# Design review: a helical minibinder against a bacterial four-helix bundle

A tyrosine stands out from one helix of the target, a bacterial four-helix bundle protein, and offers its ring to the binder's nonpolar side chains. Beside it runs a strip of valine, leucine, alanine and serine, bordered by charges of both signs.

Target sequence: MPKITAFEELTCWKEARTLVKKIYSATHESPFSKDFGLRDQIQRASVSVMTNISEGFSRYHRKESVRFFDFSQSSAAEVKSLLYVAEDLGYLSNEKAKELREQATSCQRLVLGLIKHFNKQ

Starting minibinder, 78 residues: SEARSVRMVRAVMGEARFHKRKAGGDPRVERAFRRLEAAARNFLADPGSEEKRIELYRQIFRLFRAGREYRERLAREQ

This is the structural model for those sequences.
């Protein structure tokens, strides 16, 4: 298999980028867009899922890489929790909130695979 | 409904526990998690209360803010 040399090639990073797009799209619509506190927090958390993957991939030391990958998983847990709040407040349909939570879970699963790979080095 | 609220709280607490575990025992995160647990208990005892629902949301936000702050502090120390 070809060696991955850039974080943009990582499947988990691509999935995280998709999560960010979906979160920004969902939070742009009223009335969600008018809840600045929740909107800001979930947007930041979704971006952190993505940026912690790129940061971890770019580190020289394996232990540092894994720490950032753990941060990415923590940020995904935050996104999922905030999606429950958004759903409870009626900002998102049950179906849309479930779709977004599944995207975040997919990111976590792929990041776990990356952690396991890095721990084997 | 009450059943939906119970399911929501259980799911949120699962994610919060995962988040706390990743924070390595940080005292600010631990304290925020304990406050969230209390808010969750209070809400589940009276799920019709708007006041307890608002407090639950406040504590959810505070936990994840504490987690973000922990990660930021750890990153700066490297």
């Amino acid at each position: 298999m070809p060696k991955i040399t850039a974080f943009e090639e990582l499947t988990c990073w691509k999935e995280a980028r998709t999560l960010v797009k979906k979160i920004y799209s969902a939070t742009h619509e009223s009335p969600f867009s008018k809840d600045f506190g929740l909107r800001d927090q979930i947007q930041r958390a979704s971006v952190s899922v993505m940026t912690n993957i790129s940061e971890g991939f770019s580190r020289y030391h394996r232990k540092e890489s894994v720490r950032f990958f753990d941060f990415s998983q923590s940020s995904a847990a935050e996104v999922k929790s905030l999606l429950y709040v958004a759903e409870d407040l009626g900002y998102l349909s049950n179906e849309k909130a479930k779709e977004l939570r599944e995207q975040a879970t997919s990111c976590q699963r792929l990041v776990l695979g990356l952690i396991k790979h890095f721990n084997k080095q | 409904s009450e059943a939906r609220s119970v399911r929501m709280v259980r799911a949120v607490m699962g994610e919060a526990r995962f988040h706390k575990r990743k924070a390595g025992g940080d005292p600010r995160v631990e304290r925020a998690f304990r406050r969230l647990e209390a808010a969750a208990r209070n809400f589940l005892a009276d799920p019709g209360s708007e006041e307890k629902r608002i407090e639950l949301y406040r504590q959810i936000f505070r936990l994840f803010r504490a987690g973000r702050e922990y990660r930021e502090r750890l990153a700066r120390e490297q």

All structures here are computed rather than measured, as is every verdict on whether an edit strengthens, weakens or maintains binding.

The tyrosine is target Y84. The binder's helix 1 covers it with M8, A11 and V12, then continues past target K80 to D70. Helix 3 lies alongside, running from target D88 over V85 and L82 to F71 and R67. Each trial edits the baseline, the best design so far, which is initially the starting design.

## Trial 1: K22→R

The K22→R variant is predicted to bind the target about as well as the baseline. On helix 1, K22 lies against target D70 and forms a salt bridge with it, whereas arginine only grazes target D70, Q73 and S74. Binder L74 also leaves target R67. The salt bridge therefore seems to contribute little. The baseline keeps K22.

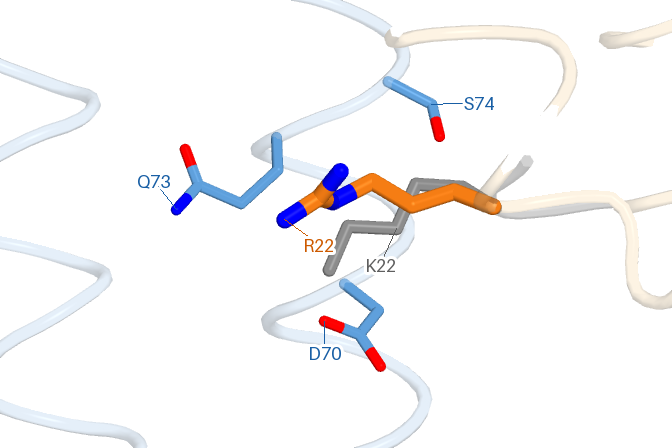
K22→R near target D70, Q73 and S74, with the old side chain in gray, the new one in orange and target residues in blue. In every panel, a dashed line is a polar contact in that particular model; the text follows the consensus of the predictions, so the two can differ.

## Trial 2: M8→L + R71→G

With M8→L + R71→G, the binder's predicted affinity falls sharply. On helix 1, leucine keeps methionine's contact with target Y84 and also reaches D88. On helix 3, glycine gives up R71's salt bridge to target E78 and nearly all its packing against target F71. Those losses, with glycine's tendency to loosen helices, make R71→G the likelier cause, although neither edit is tested alone. Both are dropped.

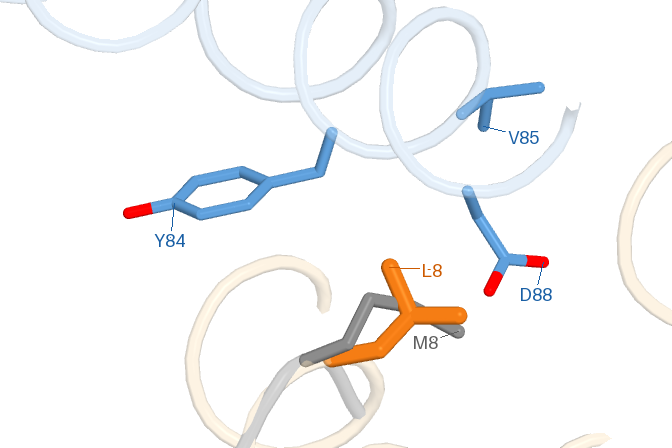
M8→L beside target Y84, V85 and D88.

## Trial 3: R21→E

The R21→E variant's computed affinity is essentially maintained. Neither residue at this helix 1 position makes lasting contact with the target, which probably explains why a charge reversal is tolerated. Elsewhere, binder E15 picks up target A77 and binder F61 loses target Q41. The baseline is unchanged.

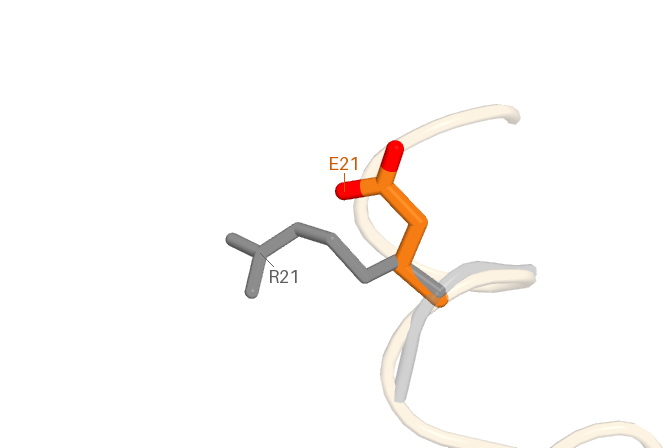
R21→E, with no target residue near enough to draw.

## Trial 4: I60→W

The modelled interface for I60→W is far worse than the baseline's. I60, on helix 3, rests on target V85, and with tryptophan the binder can no longer be placed reliably on the target. A plausible reading is that the indole is too large for a space suited to a compact aliphatic side chain. I60 stays.

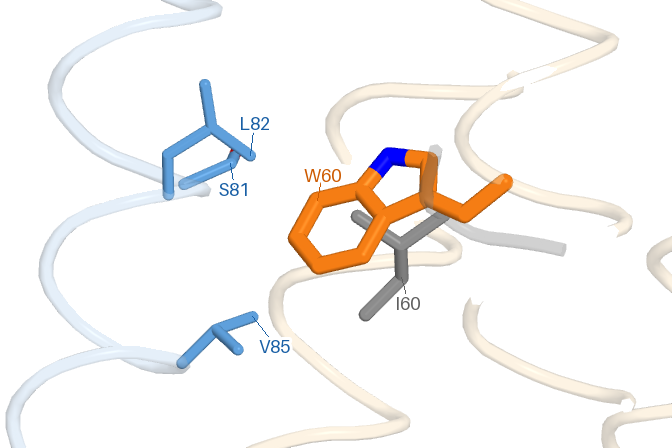
I60→W with target S81, L82 and V85.

## Trial 5: E15→K

E15→K takes predicted binding far below the baseline. E15, on helix 1, packs against target K80 and pairs with its charge, while the lysine variant has no dependable bound model. Replacing an attraction with two neighbouring positive charges is the likely problem. The edit is discarded.

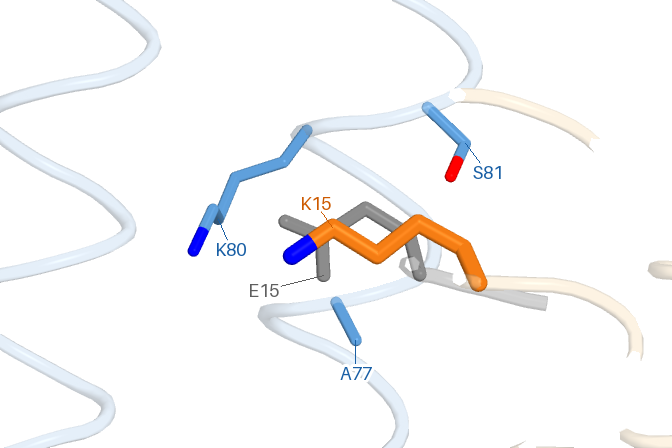
E15→K with target A77, K80 and S81.

## Trial 6: A16→H

The A16→H variant is expected to bind the target much worse. A16, on helix 1, only brushes target S81, yet histidine leaves the binder's placement uncertain. Alanine probably suits this spot because it is small, leaving the helices free to approach where a ring would wedge them apart. A16 is retained.

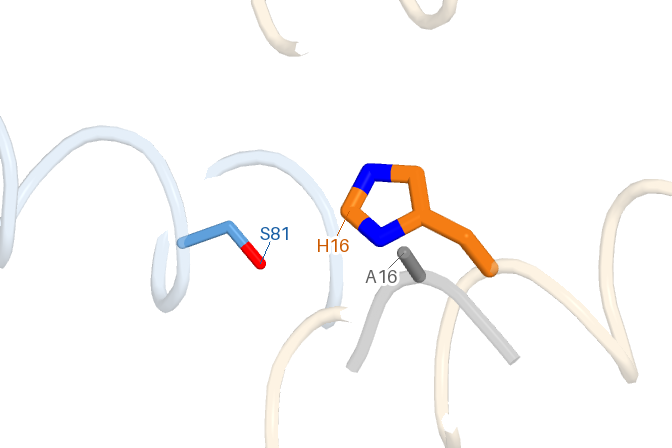
A16→H next to target S81.

## Trial 7: R53→N + R71→I

When the binder carries R53→N + R71→I, its computed affinity falls steeply. In the baseline, these arginines sit toward opposite ends of helix 3, with R53 bridging to target D88 and R71 bridging to target E78 while lying on target F71. The variant yields no trustworthy pose. Neither replacement can form a salt bridge, which may explain the result, but their effects cannot be separated. Neither is kept.

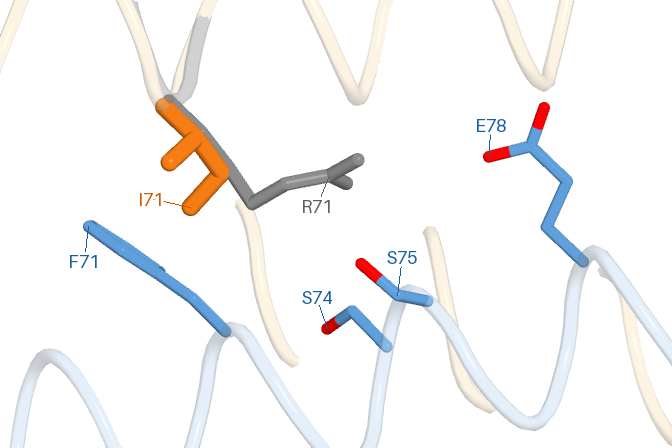
R71→I near target F71, S74, S75 and E78, with the variant overlaid on the baseline's pose.

## Trial 8: F61→Y + L74→R

The predicted affinity of the F61→Y + L74→R variant is about unchanged. Both edits lie on helix 3. Tyrosine meets target L38, Q41 and L82 as phenylalanine does, and arginine keeps leucine's packing against target R67 and F71, though it brings a like charge close to R67. Binder R71 gains target S74, and binder A75 gains target F68. The added packing may offset the repulsion. The baseline stands.

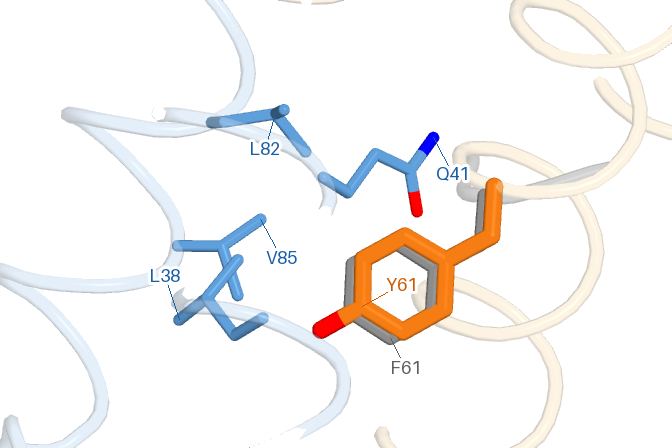
F61→Y among target L38, Q41, L82 and V85.

## Trial 9: A11→V

For A11→V, the computed interface is far poorer than the baseline's. Either side chain on helix 1 contacts target Y84. Binder E15 gains target A77, while binder F61 and L74 lose target Q41 and R67 respectively. These modest shifts do not explain so large a drop, though branched valine may crowd the tyrosine and favors a helix less than alanine does. The edit is set aside.

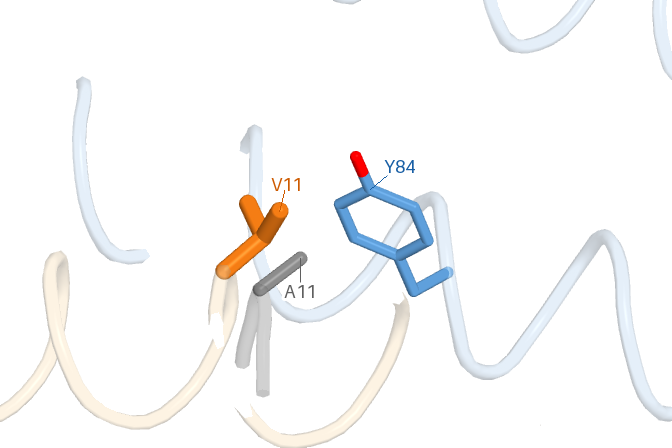
A11→V against target Y84.

## Trial 10: R4→A

With R4→A, predicted binding is down relative to the baseline. R4, near the start of helix 1, makes only glancing contact with target N94, and alanine has no consistent partner. The contacts offer little explanation, but a longer-range attraction to target E87 may be lost. R4 stays.

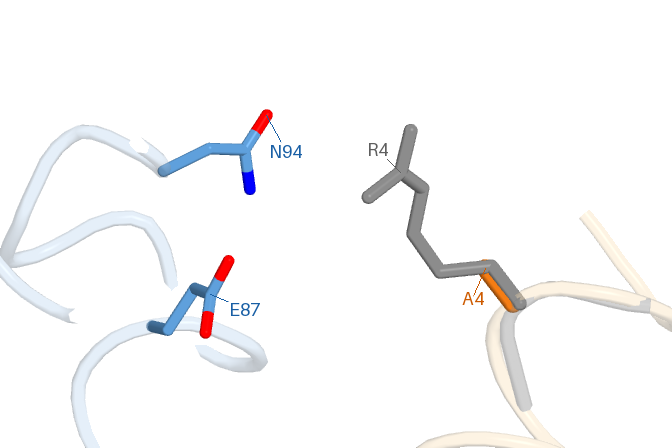
R4→A with target E87 and N94.

## Trial 11: G14→R

The G14→R variant binds about as well as the baseline in the prediction. Neither glycine nor arginine engages the target steadily from this point on helix 1, so the long side chain presumably finds room in solvent. The edit is not carried forward.

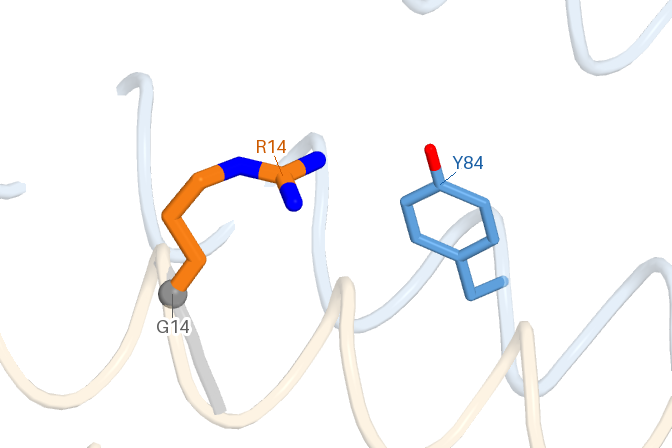
G14→R in the vicinity of target Y84.

## Trial 12: F61→L

F61→L modifies helix 3, and the binder's predicted affinity rises. Phenylalanine contacts target L38, Q41 and L82. Leucine keeps the packing against Q41 and L82, and its backbone now hydrogen-bonds to Q41. Binder R65 also hydrogen-bonds to that glutamine, binder R71 gains target S74, and binder L74 loses target R67. The smaller hydrophobe may let the helix settle closer than either aromatic residue does. F61→L enters the baseline.

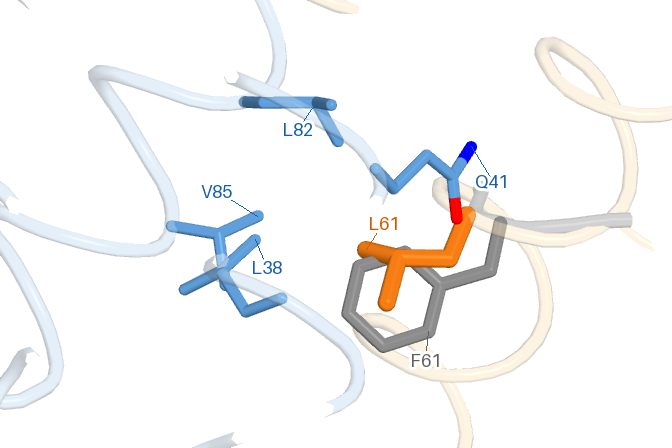
F61→L among target L38, Q41, L82 and V85.

## Trial 13: R68→E + Q78→L

The R68→E + Q78→L variant's computed affinity increases. In the current baseline, R68 on helix 3 lies against the similarly charged target R44. Glutamate makes a salt bridge there instead, but also sits against the negative target E78. In the binder's terminal loop, Q78 by now has no stable partner, whereas leucine covers target F68 and makes a backbone hydrogen bond to target R59. Binder R65 loses its bond to target Q41 and lies near target R44.

Either the new charge pair or the new hydrophobic contact could account for the gain, and this trial does not separate them. Both edits are carried forward.

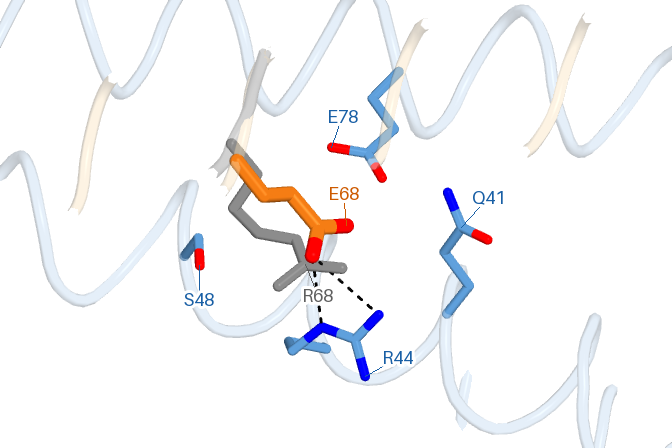
R68→E with target Q41, R44, S48 and E78.

## Trial 14: A11→G

The modelled interface for A11→G is better than the baseline's. Alanine's methyl group presses on target Y84, while glycine scarcely reaches it. Binder L61 also loses an apparently marginal contact with target L38. Glycine usually costs helix stability, so this result, together with the large drop for valine, suggests that the tyrosine needs clearance here. A11→G joins the baseline.

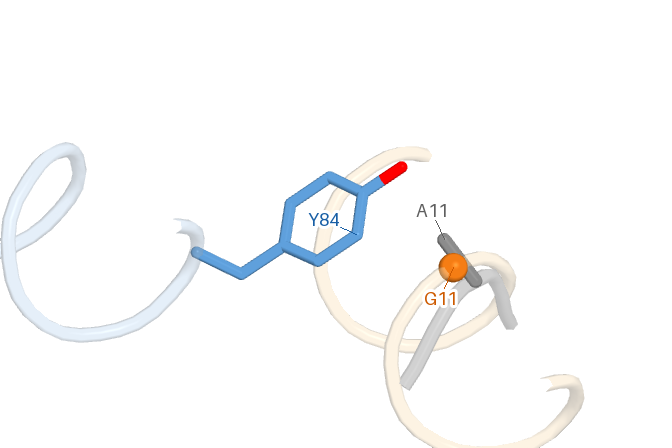
A11→G against target Y84.

## Trial 15: K22→R

K22→R, tried on the updated baseline, leaves predicted binding flat. This time arginine preserves both the packing and the salt bridge that lysine makes with target D70. The outcome matches trial 1, where the bridge is lost, which again suggests a forgiving position at the rim of the site. K22 remains.

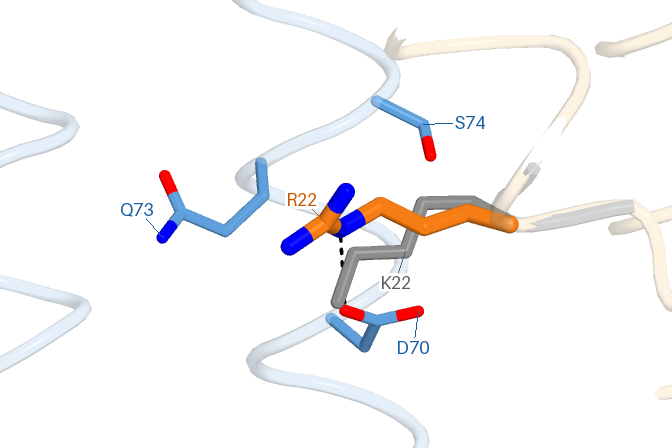
K22→R near target D70, Q73 and S74.

## Trial 16: E68→R

The E68→R variant is predicted to bind the target about equally well. Restoring arginine removes the salt bridge to target R44 and puts a like charge against it, but also relieves the repulsion from target E78. With opposite target charges so close together, either choice seems a compromise. This points to Q78→L as the likelier source of the gain in trial 13, although the binder now also carries G11. The baseline keeps E68.

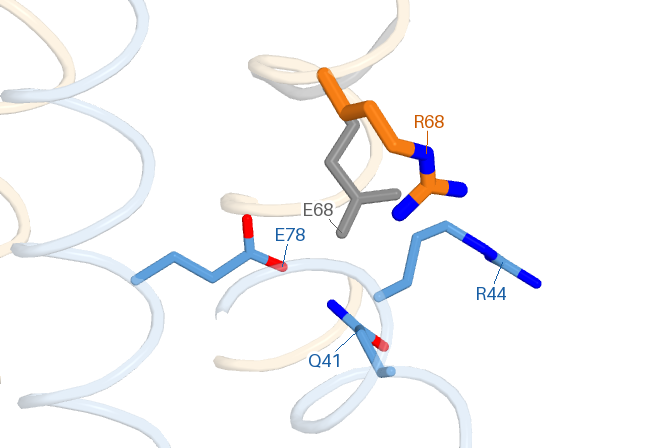
E68→R with target Q41, R44 and E78.

## Trial 17: H19→V + L74→V

With H19→V + L74→V, the binder's expected affinity rises. On helix 1, V19 still rests on target S74 but lacks histidine's hydrogen bond to that residue's backbone. On helix 3, V74 keeps target F71 and releases target R67. Binder V12 gains target S81, and binder F18 shifts from target A77 to S74. Smaller side chains may allow a snugger fit along this serine-rich surface, but neither edit can be credited alone. Both pass into the baseline.

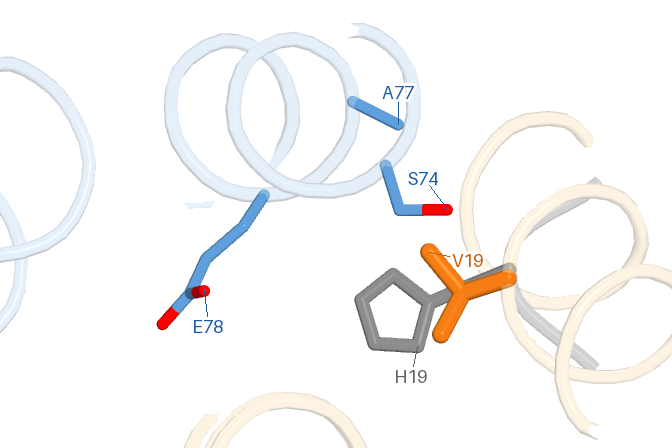
H19→V beside target S74, A77 and E78.

## Trial 18: Y57→R

The Y57→R variant's modelled affinity holds roughly steady. Y57, on helix 3, lies across target V85, D88 and L89 and hydrogen-bonds to D88. Arginine covers the same residues and forms a salt bridge instead. Binder R53 and L61 add packing against target D88 and V85 respectively, and binder E68 shifts its packing from target E78 to R44. Tyrosine and arginine each offer a nonpolar body and a polar tip, which may make them interchangeable here. Y57 is retained.

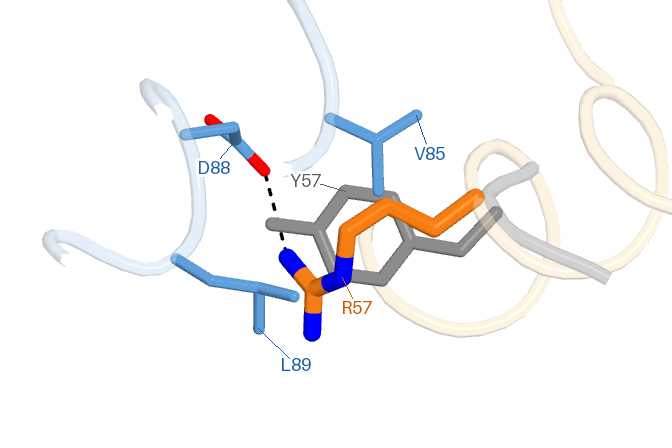
Y57→R across target V85, D88 and L89.

## Trial 19: I60→Q

The predicted interface for I60→Q is worse than the baseline's. Glutamine trades isoleucine's packing against target V85 for hydrogen bonds to the side chain and backbone of target S81. Binder V12 and L61 lose target S81 and L82 respectively, while binder F18 and F64 gain target A77 and L82. The hydrogen bonds probably fail to repay the cost of burying an amide and losing hydrophobic contact. I60 stays.

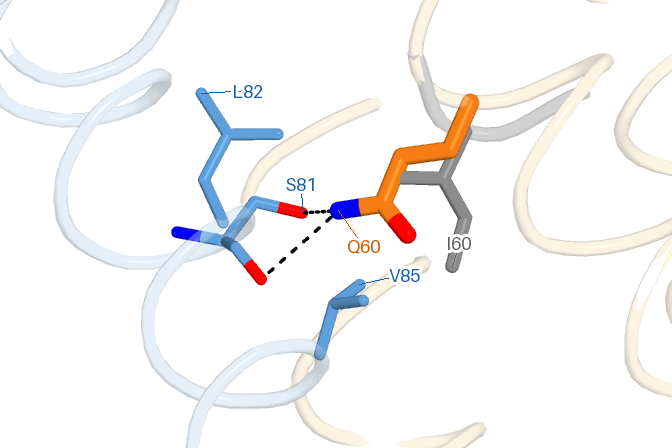
I60→Q with target S81, L82 and V85.

## The final design

The best design overall is the baseline established in trial 17. It carries A11→G + H19→V + F61→L + R68→E + L74→V + Q78→L and is predicted to bind far better than the start, with a confidently modelled interface.

Final sequence: SEARSVRMVRGVMGEARFVKRKAGGDPRVERAFRRLEAAARNFLADPGSEEKRIELYRQILRLFRAGEEYRERVAREL

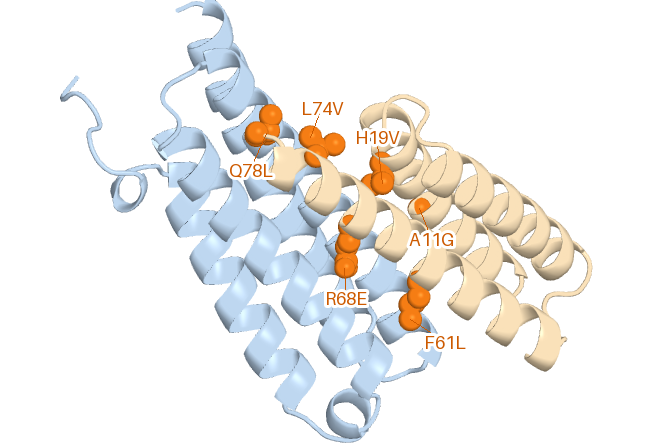
The whole final complex, with the target in pale blue, the binder in pale orange and side chains that differ from the start as orange spheres.

## What this target wants from a binder

The predictions favor a compact, nonpolar centre. On the binder, that means isoleucine at 60 against target V85, and leucine rather than an aromatic residue at 61 against target Q41 and L82. Around target Y84, they favor glycine at binder position 11, with M8 and V12 supplying the packing. Binder F18 and F64 also line the interface, though they, like V12, are untested.

Among the charges, the clearest preference is for an acidic residue at binder position 15, facing target K80. Binder R53 and R71, which pair with target D88 and E78, look worth keeping, although the evidence comes from combined edits. Binder R4 is preferred to alanine despite its faint contact. Valines at binder positions 19 and 74 are favored as a pair, and leucine at 78 probably helps by covering target F68.

The models allow the binder some freedom elsewhere: lysine or arginine at 22, tyrosine or arginine at 57, either charge at 21 and 68, and glycine or arginine at 14. They argue against added bulk at 11 and 16, an oversized or polar side chain at 60, and a positive charge at 15.